Substitutions in a minibinder against a DUF2299 protein

A tyrosine on a helix stands apart in the binding site of this DUF2299 domain-containing protein from the TACK group, a surface otherwise built of strands and loops. The binder is a helical protein of 92 residues. All structures are computed, and every statement about binding rests on a prediction of interface quality rather than on measurement.

Target sequence: MNASRMRDNVERWLIHEGLKFEDIKNPENTFQILVKHAGPAGVPVEIFEPKAQQGVLVIGSKVNMKNNQIARYLGFSEDEKAKFEKKVADYCYTIQAINKNTTEDGKRKIGVYVVLDKEGNINQQELFDAMDRVSEMHEKTARFLMKTF

Starting binder: SREERREAFLREAARFLYILLFMIRFQGLDPEAIKAAAARVFQEIREAAERTGFAEAVGKRFDSRYFERRLRSLKSREEQIRLLREAADSLS

Co-folded model of the target and the binder:
Amino acid sequence: MNASRMRDNVERWLIHEGLKFEDIKNPENTFQILVKHAGPAGVPVEIFEPKAQQGVLVIGSKVNMKNNQIARYLGFSEDEKAKFEKKVADYCYTIQAINKNTTEDGKRKIGVYVVLDKEGNINQQELFDAMDRVSEMHEKTARFLMKTF
Amino acid sequence: SREERREAFLREAARFLYILLFMIRFQGLDPEAIKAAAARVFQEIREAAERTGFAEAVGKRFDSRYFERRLRSLKSREEQIRLLREAADSLS
Repeated sequence: MNASRMRDNVERWLIHEGLKFEDIKNPENTFQILVKHAGPAGVPVEIFEPKAQQGVLVIGSKVNMKNNQIARYLGFSEDEKAKFEKKVADYCYTIQAINKNTTEDGKRKIGVYVVLDKEGNINQQELFDAMDRVSEMHEKTARFLMKTF
Repeated sequence: SREERREAFLREAARFLYILLFMIRFQGLDPEAIKAAAARVFQEIREAAERTGFAEAVGKRFDSRYFERRLRSLKSREEQIRLLREAADSLS
């Protein structure tokens, strides 16, 4: 399955499930899709195929740190920030999530991701199982942040 | 069958390495971080192989201690990525 077929399949499966989504332009990926309200909690889920490793489908969600959490984080020393980032990465490891944190428009986001890496074996059920898993990881991570701050 | 379970385990071990390859690029790991992440993955594969009884089968295709030593001697991200892909392919 090439990049355009993978995207078309994901689009077809999202439409079949009645989910709204939008394309996001990202030059690092052959495609990137955002589902703004996935699962019972309505969390945002992104779905993409990296150009550098085609045949891999990545599903993830970014947890927005709350304003009071960001304010406390910004008051940390560099050592305290490093310890926080390590604590988050360690937590993500225990829930089997790939962790990547970003700052977007002044907001700190804690990203949790899973990878589907079996081209030809990725089907609708596997995609939605991964989206459910990511939604659960998003909620667990949000709770972890509440407890940490 | 035992043969089917062995082949399924080898594919799962290869999957751990393919996921590591994704992480290296996605997280922008430098060569020192790659060594650390790979050591952890190699340990997880070894532990899983012991639990399943497939340590000998894994060792025939993938000498994790040898690959770990080779990886530690490399300073180039691209050489490290190539080595890890070679390892994953040998298991699949």

Each variant is made from, and compared with, the best design so far, called the reference. Substitutions are always in the binder.

The first variant changes Phe26 to Leu in helix 1, where the ring lies against target Phe48, Ile98, Lys100 and Tyr113 and hydrogen-bonding involves the backbone and Lys100. It is far inferior by the score, and no reliable pose emerges. The starting design probably has too little other contact to spare the ring.

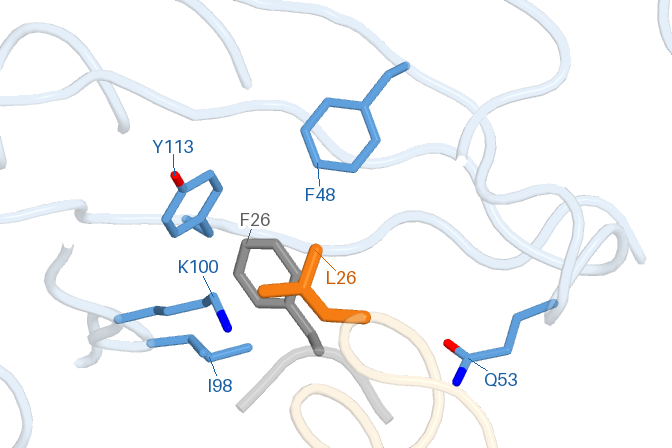
Phe26 to Leu near target Phe48, Ile98, Lys100 and Tyr113, with the old side chain gray, the new one orange and target residues blue. Here and below, any dashes link polar atoms that lie close in one sampled model; the text follows the consensus of the predictions, so the two can differ.

Phe26 to Met places a flexible chain at the same site. This is predicted to be strongly deleterious, again without a dependable pose. Hydrophobic character alone does not appear to replace the ring in this background.

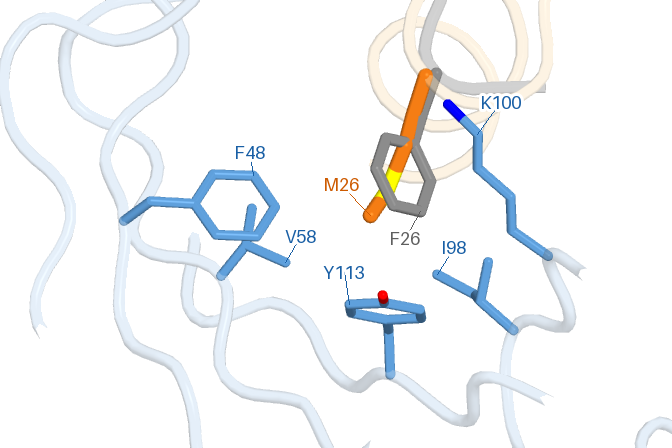
Phe26 to Met, laid onto the earlier design's pose, near target Phe48, Ile98 and Tyr113.

Tyr18 to Lys and Phe22 to Ile come together in helix 1. Both original residues have a backbone hydrogen bond with target Gln53, and Phe22 also rests on Pro50, Val58, Ile98 and Val115. The variant is a much poorer predicted binder and cannot be placed with confidence. Lost hydrophobic packing at position 22 is a plausible cause, although the substitutions are not separated.

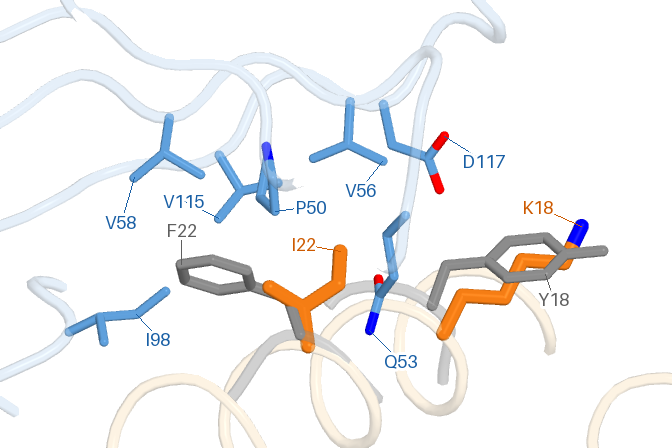
Tyr18 to Lys and Phe22 to Ile near target Pro50, Gln53, Val58, Ile98 and Val115.

Ala14 to Arg alters a helix 1 residue with no consistent target contact. The variant is superior by the score and becomes the reference. Arg14 forms a salt bridge with Glu119 in a target loop, suggesting that a long, positive side chain exploits a charge beyond alanine's reach.

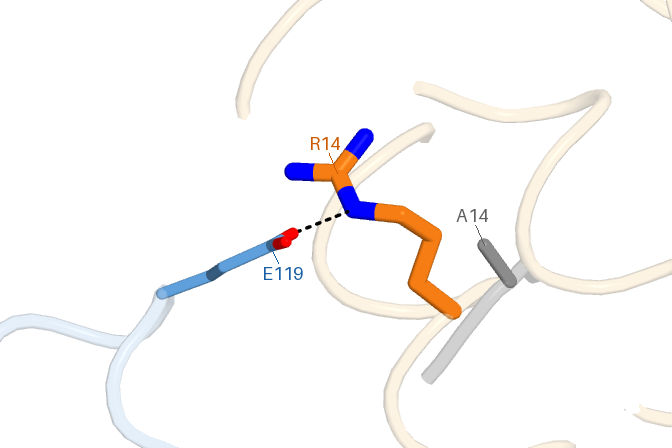
Ala14 to Arg beside target Glu119.

The next variant combines Gln27 to Arg with Arg40 to Gln. Gln27 hydrogen-bonds to the backbone of target Asn99, while Arg40, in helix 2, makes no lasting contact. The pair is predicted to be strongly deleterious. Arg27 keeps the Asn99 bond and Gln40 adds one to target Tyr93, so the contacts do not explain the result.

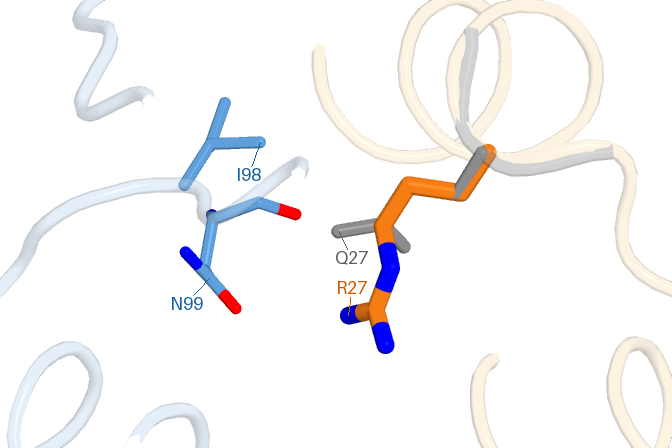
Gln27 to Arg near target Ile98 and Asn99.

Phe26 to Ile replaces a ring that, in the current reference, touches target Phe48, Lys100 and Tyr113. By the score, the variant is far inferior. Ile26 retains only the packing and backbone hydrogen bond with Lys100, and binder Phe22 now meets Tyr113. The short, branched side chain probably covers too little of this surface.

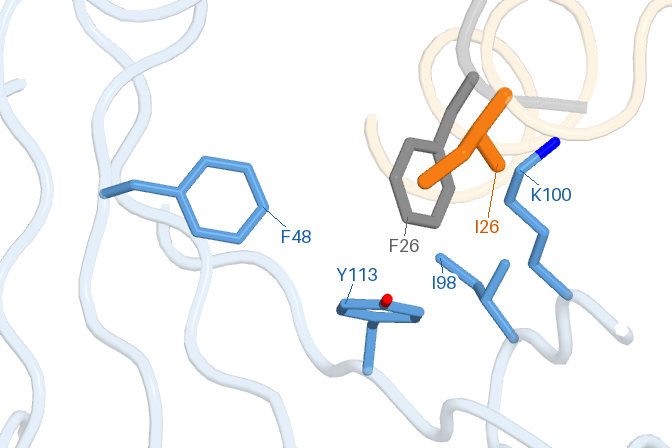
Phe26 to Ile near target Phe48, Lys100 and Tyr113.

Phe22 to Gln puts an amide where the ring contacts target Phe48, Pro50, Val58, Ile98 and Val115. A much poorer predicted binder results, with no trustworthy pose. This nonpolar patch probably offers an amide little to compensate for the water it must shed.

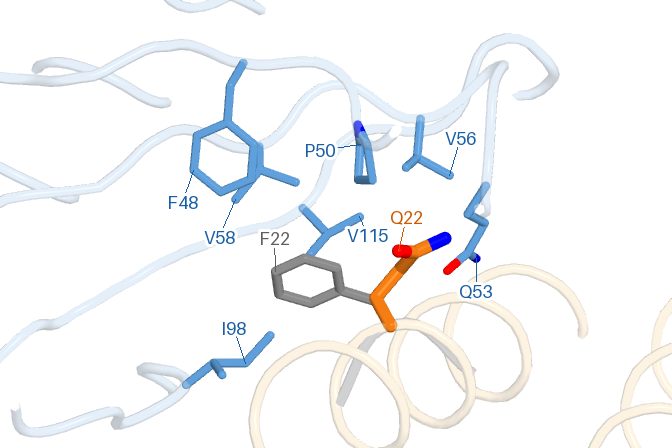
Phe22 to Gln, laid onto the earlier design's pose, near target Phe48, Pro50, Val58, Ile98 and Val115.

Ile19 to Leu accompanies Phe22 to Leu at the same patch, where Ile19 only grazes target Ile98 and Val115. The combination is predicted to be strongly deleterious. Leu19 reaches target Gln96, Ile98, Val114 and Val115, but Leu22 holds only Val58 and Ile98 and loses the Gln53 bond. Neither substitution is isolated, yet every variant lacking Phe22 fares badly, which suggests that the patch needs a broad ring.

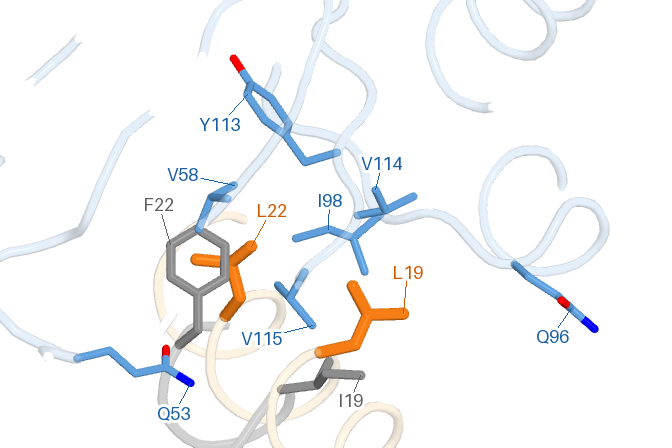
Ile19 to Leu and Phe22 to Leu near target Val58, Gln96, Ile98 and Val115.

Ile19 to Ala shortens the side chain that skims target Ile98 and Val115. This variant is a better predicted binder and is carried forward. Despite its size, Ala19 packs against Val115, perhaps because a methyl group lets the helix settle closer to the strand.

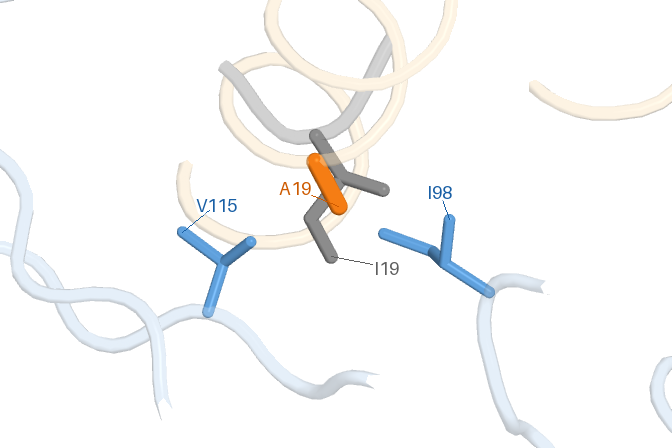
Ile19 to Ala near target Ile98 and Val115.

Tyr18 to Lys is next paired with Phe26 to Leu. In this reference Tyr18 lies against target Val56 and Asp117, and Phe26 against Lys100 and Tyr113. The variant is superior by the score, and both substitutions are kept. Lys18 preserves the packing and the backbone bond with Gln53 while adding salt bridges to Asp117 and Glu119, and Leu26 matches the contacts of the ring. Elsewhere, binder Arg15 bonds to the Val115 backbone, Ser92 bonds to Glu119, and Phe22 reaches Tyr113.

Both substitutions appeared earlier in much poorer predicted binders, so context matters. Lys18 now has Phe22 beside it, and Leu26 replaces a ring that no longer touches Phe48 or Ile98. The salt bridges are a likely source of the gain, though neither substitution is tested alone here.

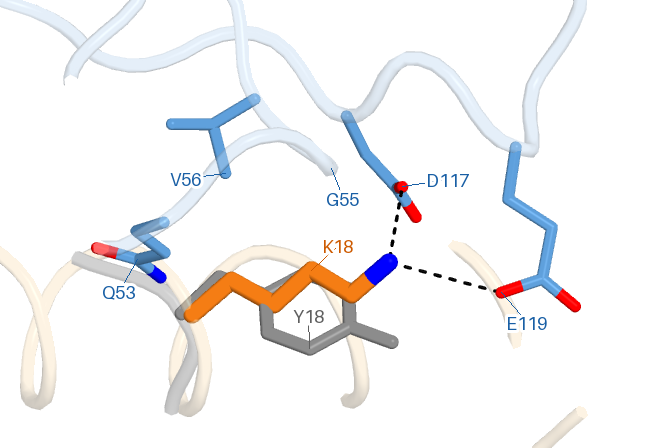
Tyr18 to Lys near target Gln53, Val56, Asp117 and Glu119.

Glu44 to His changes the helix 2 residue that hydrogen-bonds to target Tyr93. It is predicted to be deleterious. His44 packs against the tyrosine without that bond. In helix 1, Glu12 and Arg15 gain salt bridges to target Arg133 and Asp117, but Arg15 and Phe22 lose their contacts with Val115. A carboxylate probably suits the tyrosine hydroxyl better and may help keep helix 1 seated.

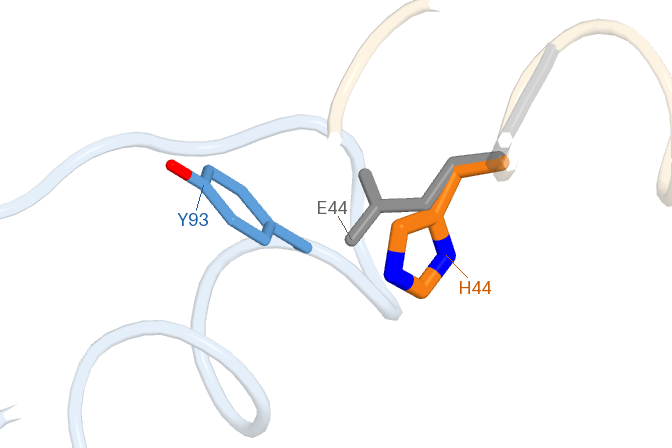
Glu44 to His beside target Tyr93, with the old binder laid onto the new pose.

Arg15 to Gln and Lys18 to Tyr are made together. Arg15 bonds to the target's Val115 backbone and lies near the like charge of Arg133, while Lys18 pairs with Asp117 and Glu119. The result is a poorer predicted binder. Gln15 bonds to the Asp117 backbone and Tyr18 keeps the packing, but the salt bridges of Lys18 disappear, as do the links from binder Arg14 and Ser92 to Glu119. Lost charge pairing probably outweighs any relief of repulsion.

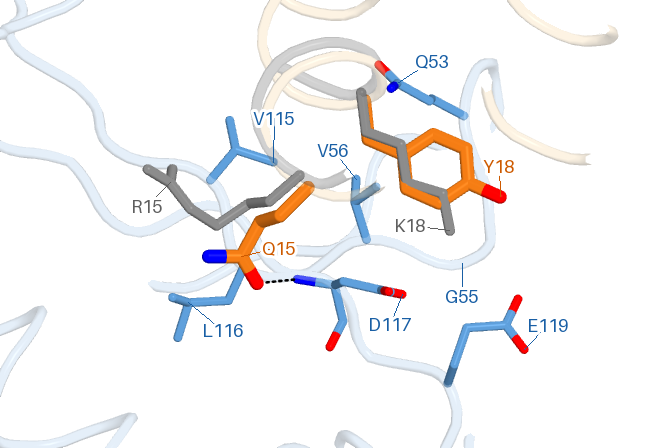
Arg15 to Gln and Lys18 to Tyr near target Val115, Leu116, Asp117 and Glu119.

Leu21 to Ile, in helix 1, is combined with Arg85 to Val, in helix 5. The original residues only brush target Gln53 and Ala52, respectively. The pair is predicted to be beneficial and gives the new reference. Ile21 packs against Gln53, whereas Val85 has no persistent target contact. A closer fit to this loop may be responsible, but the credit cannot be divided.

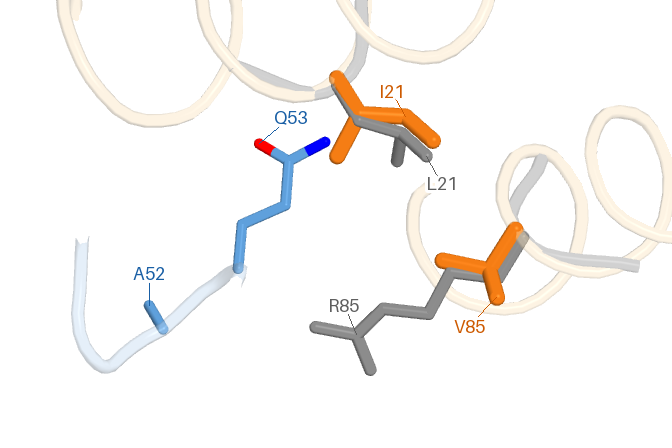
Leu21 to Ile and Arg85 to Val near target Ala52 and Gln53.

Gln43 to Asp alters a helix 2 residue that does not regularly touch the target. The substitution is predicted to be neutral and is not kept. Asp43 also stays clear of the target, which probably accounts for the indifference.

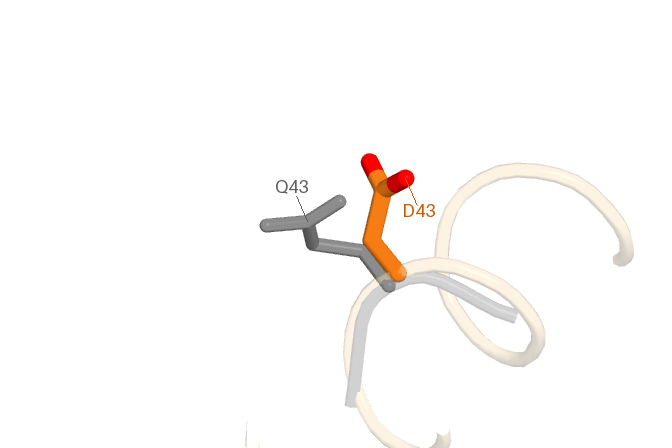
Gln43 to Asp, with no target residue near enough to be drawn.

Ala36 to Val is tried with Glu44 to His, both in helix 2. Ala36 has no stable target contact, and Glu44 bonds to target Tyr93. This variant is far inferior by the score. His44 again trades the bond for packing, binder Arg15 and Phe22 release Val115, and Leu26 loses its backbone bond with Lys100. Val36 makes no steady contact, so any part it plays in the larger drop is probably indirect.

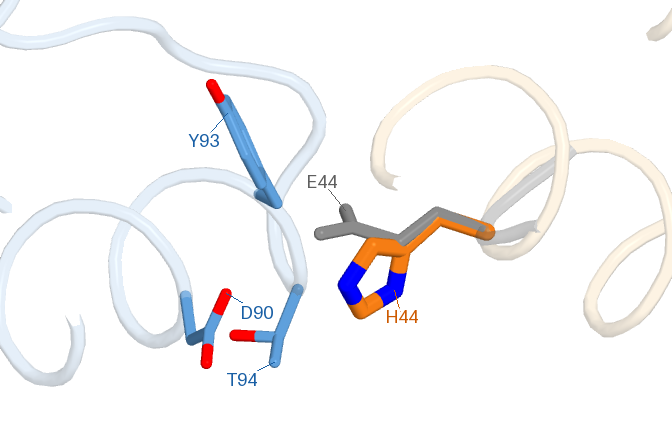
Glu44 to His near target Asp90, Tyr93 and Thr94, with the old binder laid onto the new pose.

Met23 to Gln, at a helix 1 residue resting on target Ile98, is also combined with Glu44 to His. The variant is a poorer predicted binder. Gln23 keeps the Ile98 contact and hydrogen-bonds to target Tyr93 and Asn99, while His44 bonds to Asp90 and touches Tyr93 and Thr94. These additions apparently fail to offset the loss of the Glu44 bond and of the contacts from Arg15 and Phe22 to Val115.

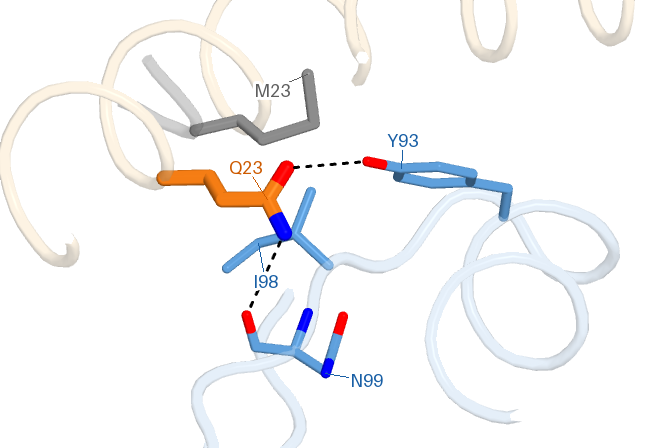
Met23 to Gln near target Tyr93, Ile98 and Asn99.

Glu44 to His, at the partner of target Tyr93, is paired with Leu71 to Val, at a helix 4 residue with no sustained target contact. The combination is predicted to be deleterious. The pose shifts, bringing His44 against Tyr93 and Thr94 and binder Phe16 against Tyr93 and Gln96, while Val71 stays off the interface. Arg14 loses its salt bridge with Glu119, and Arg15 its bond to Val115. As in the other His44 variants, losing the glutamate seems to unsettle helix 1.

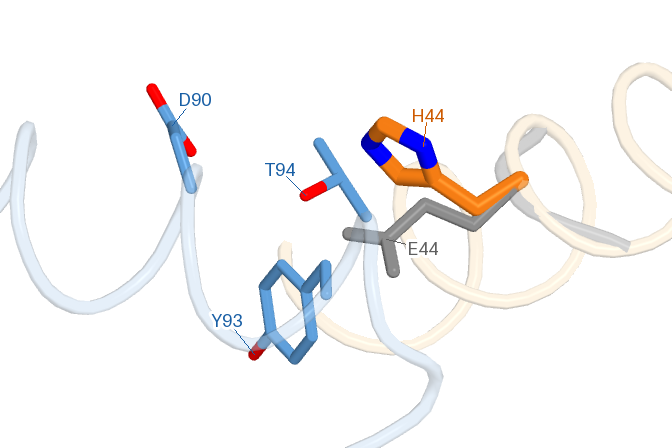
Glu44 to His near target Asp90, Tyr93 and Thr94, with the old binder laid onto the new pose.

The best design overall carries Ala14 to Arg, Tyr18 to Lys, Ile19 to Ala, Leu21 to Ile, Phe26 to Leu and Arg85 to Val. It is a far better predicted binder than the starting design, and its interface is modelled with confidence.

Final binder: SREERREAFLREARRFLKALIFMIRLQGLDPEAIKAAAARVFQEIREAAERTGFAEAVGKRFDSRYFERRLRSLKSREEQIRLLVEAADSLS

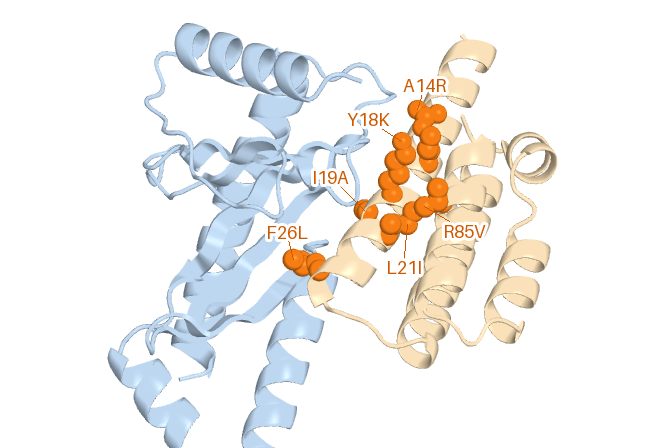
The final complex, with the target pale blue, the binder pale orange and side chains that differ from the start as orange spheres.

The predictions favor an interface carried mainly by binder helix 1, with Phe22 spread over target Phe48, Pro50, Val58, Ile98, Tyr113 and Val115. They favor positive side chains at binder positions 14 and 18 facing Asp117 and Glu119, a small residue at 19 against Val115, and Glu44 as the hydrogen-bond partner of Tyr93. Arg15 at the Val115 backbone, Ile21 against Gln53, Met23 on Ile98 and Gln27 at the Asn99 backbone belong to the favored design, although none is tested alone.

Position 26, against target Lys100 and Tyr113, suits phenylalanine in the early designs and accepts leucine only in the one that also has Arg14, Lys18 and Ala19. The predictions argue against aliphatic or polar replacements for Phe22, histidine at 44, isoleucine or methionine at 26 in the backgrounds tried, and the removal of positive charge opposite the target's acidic pair.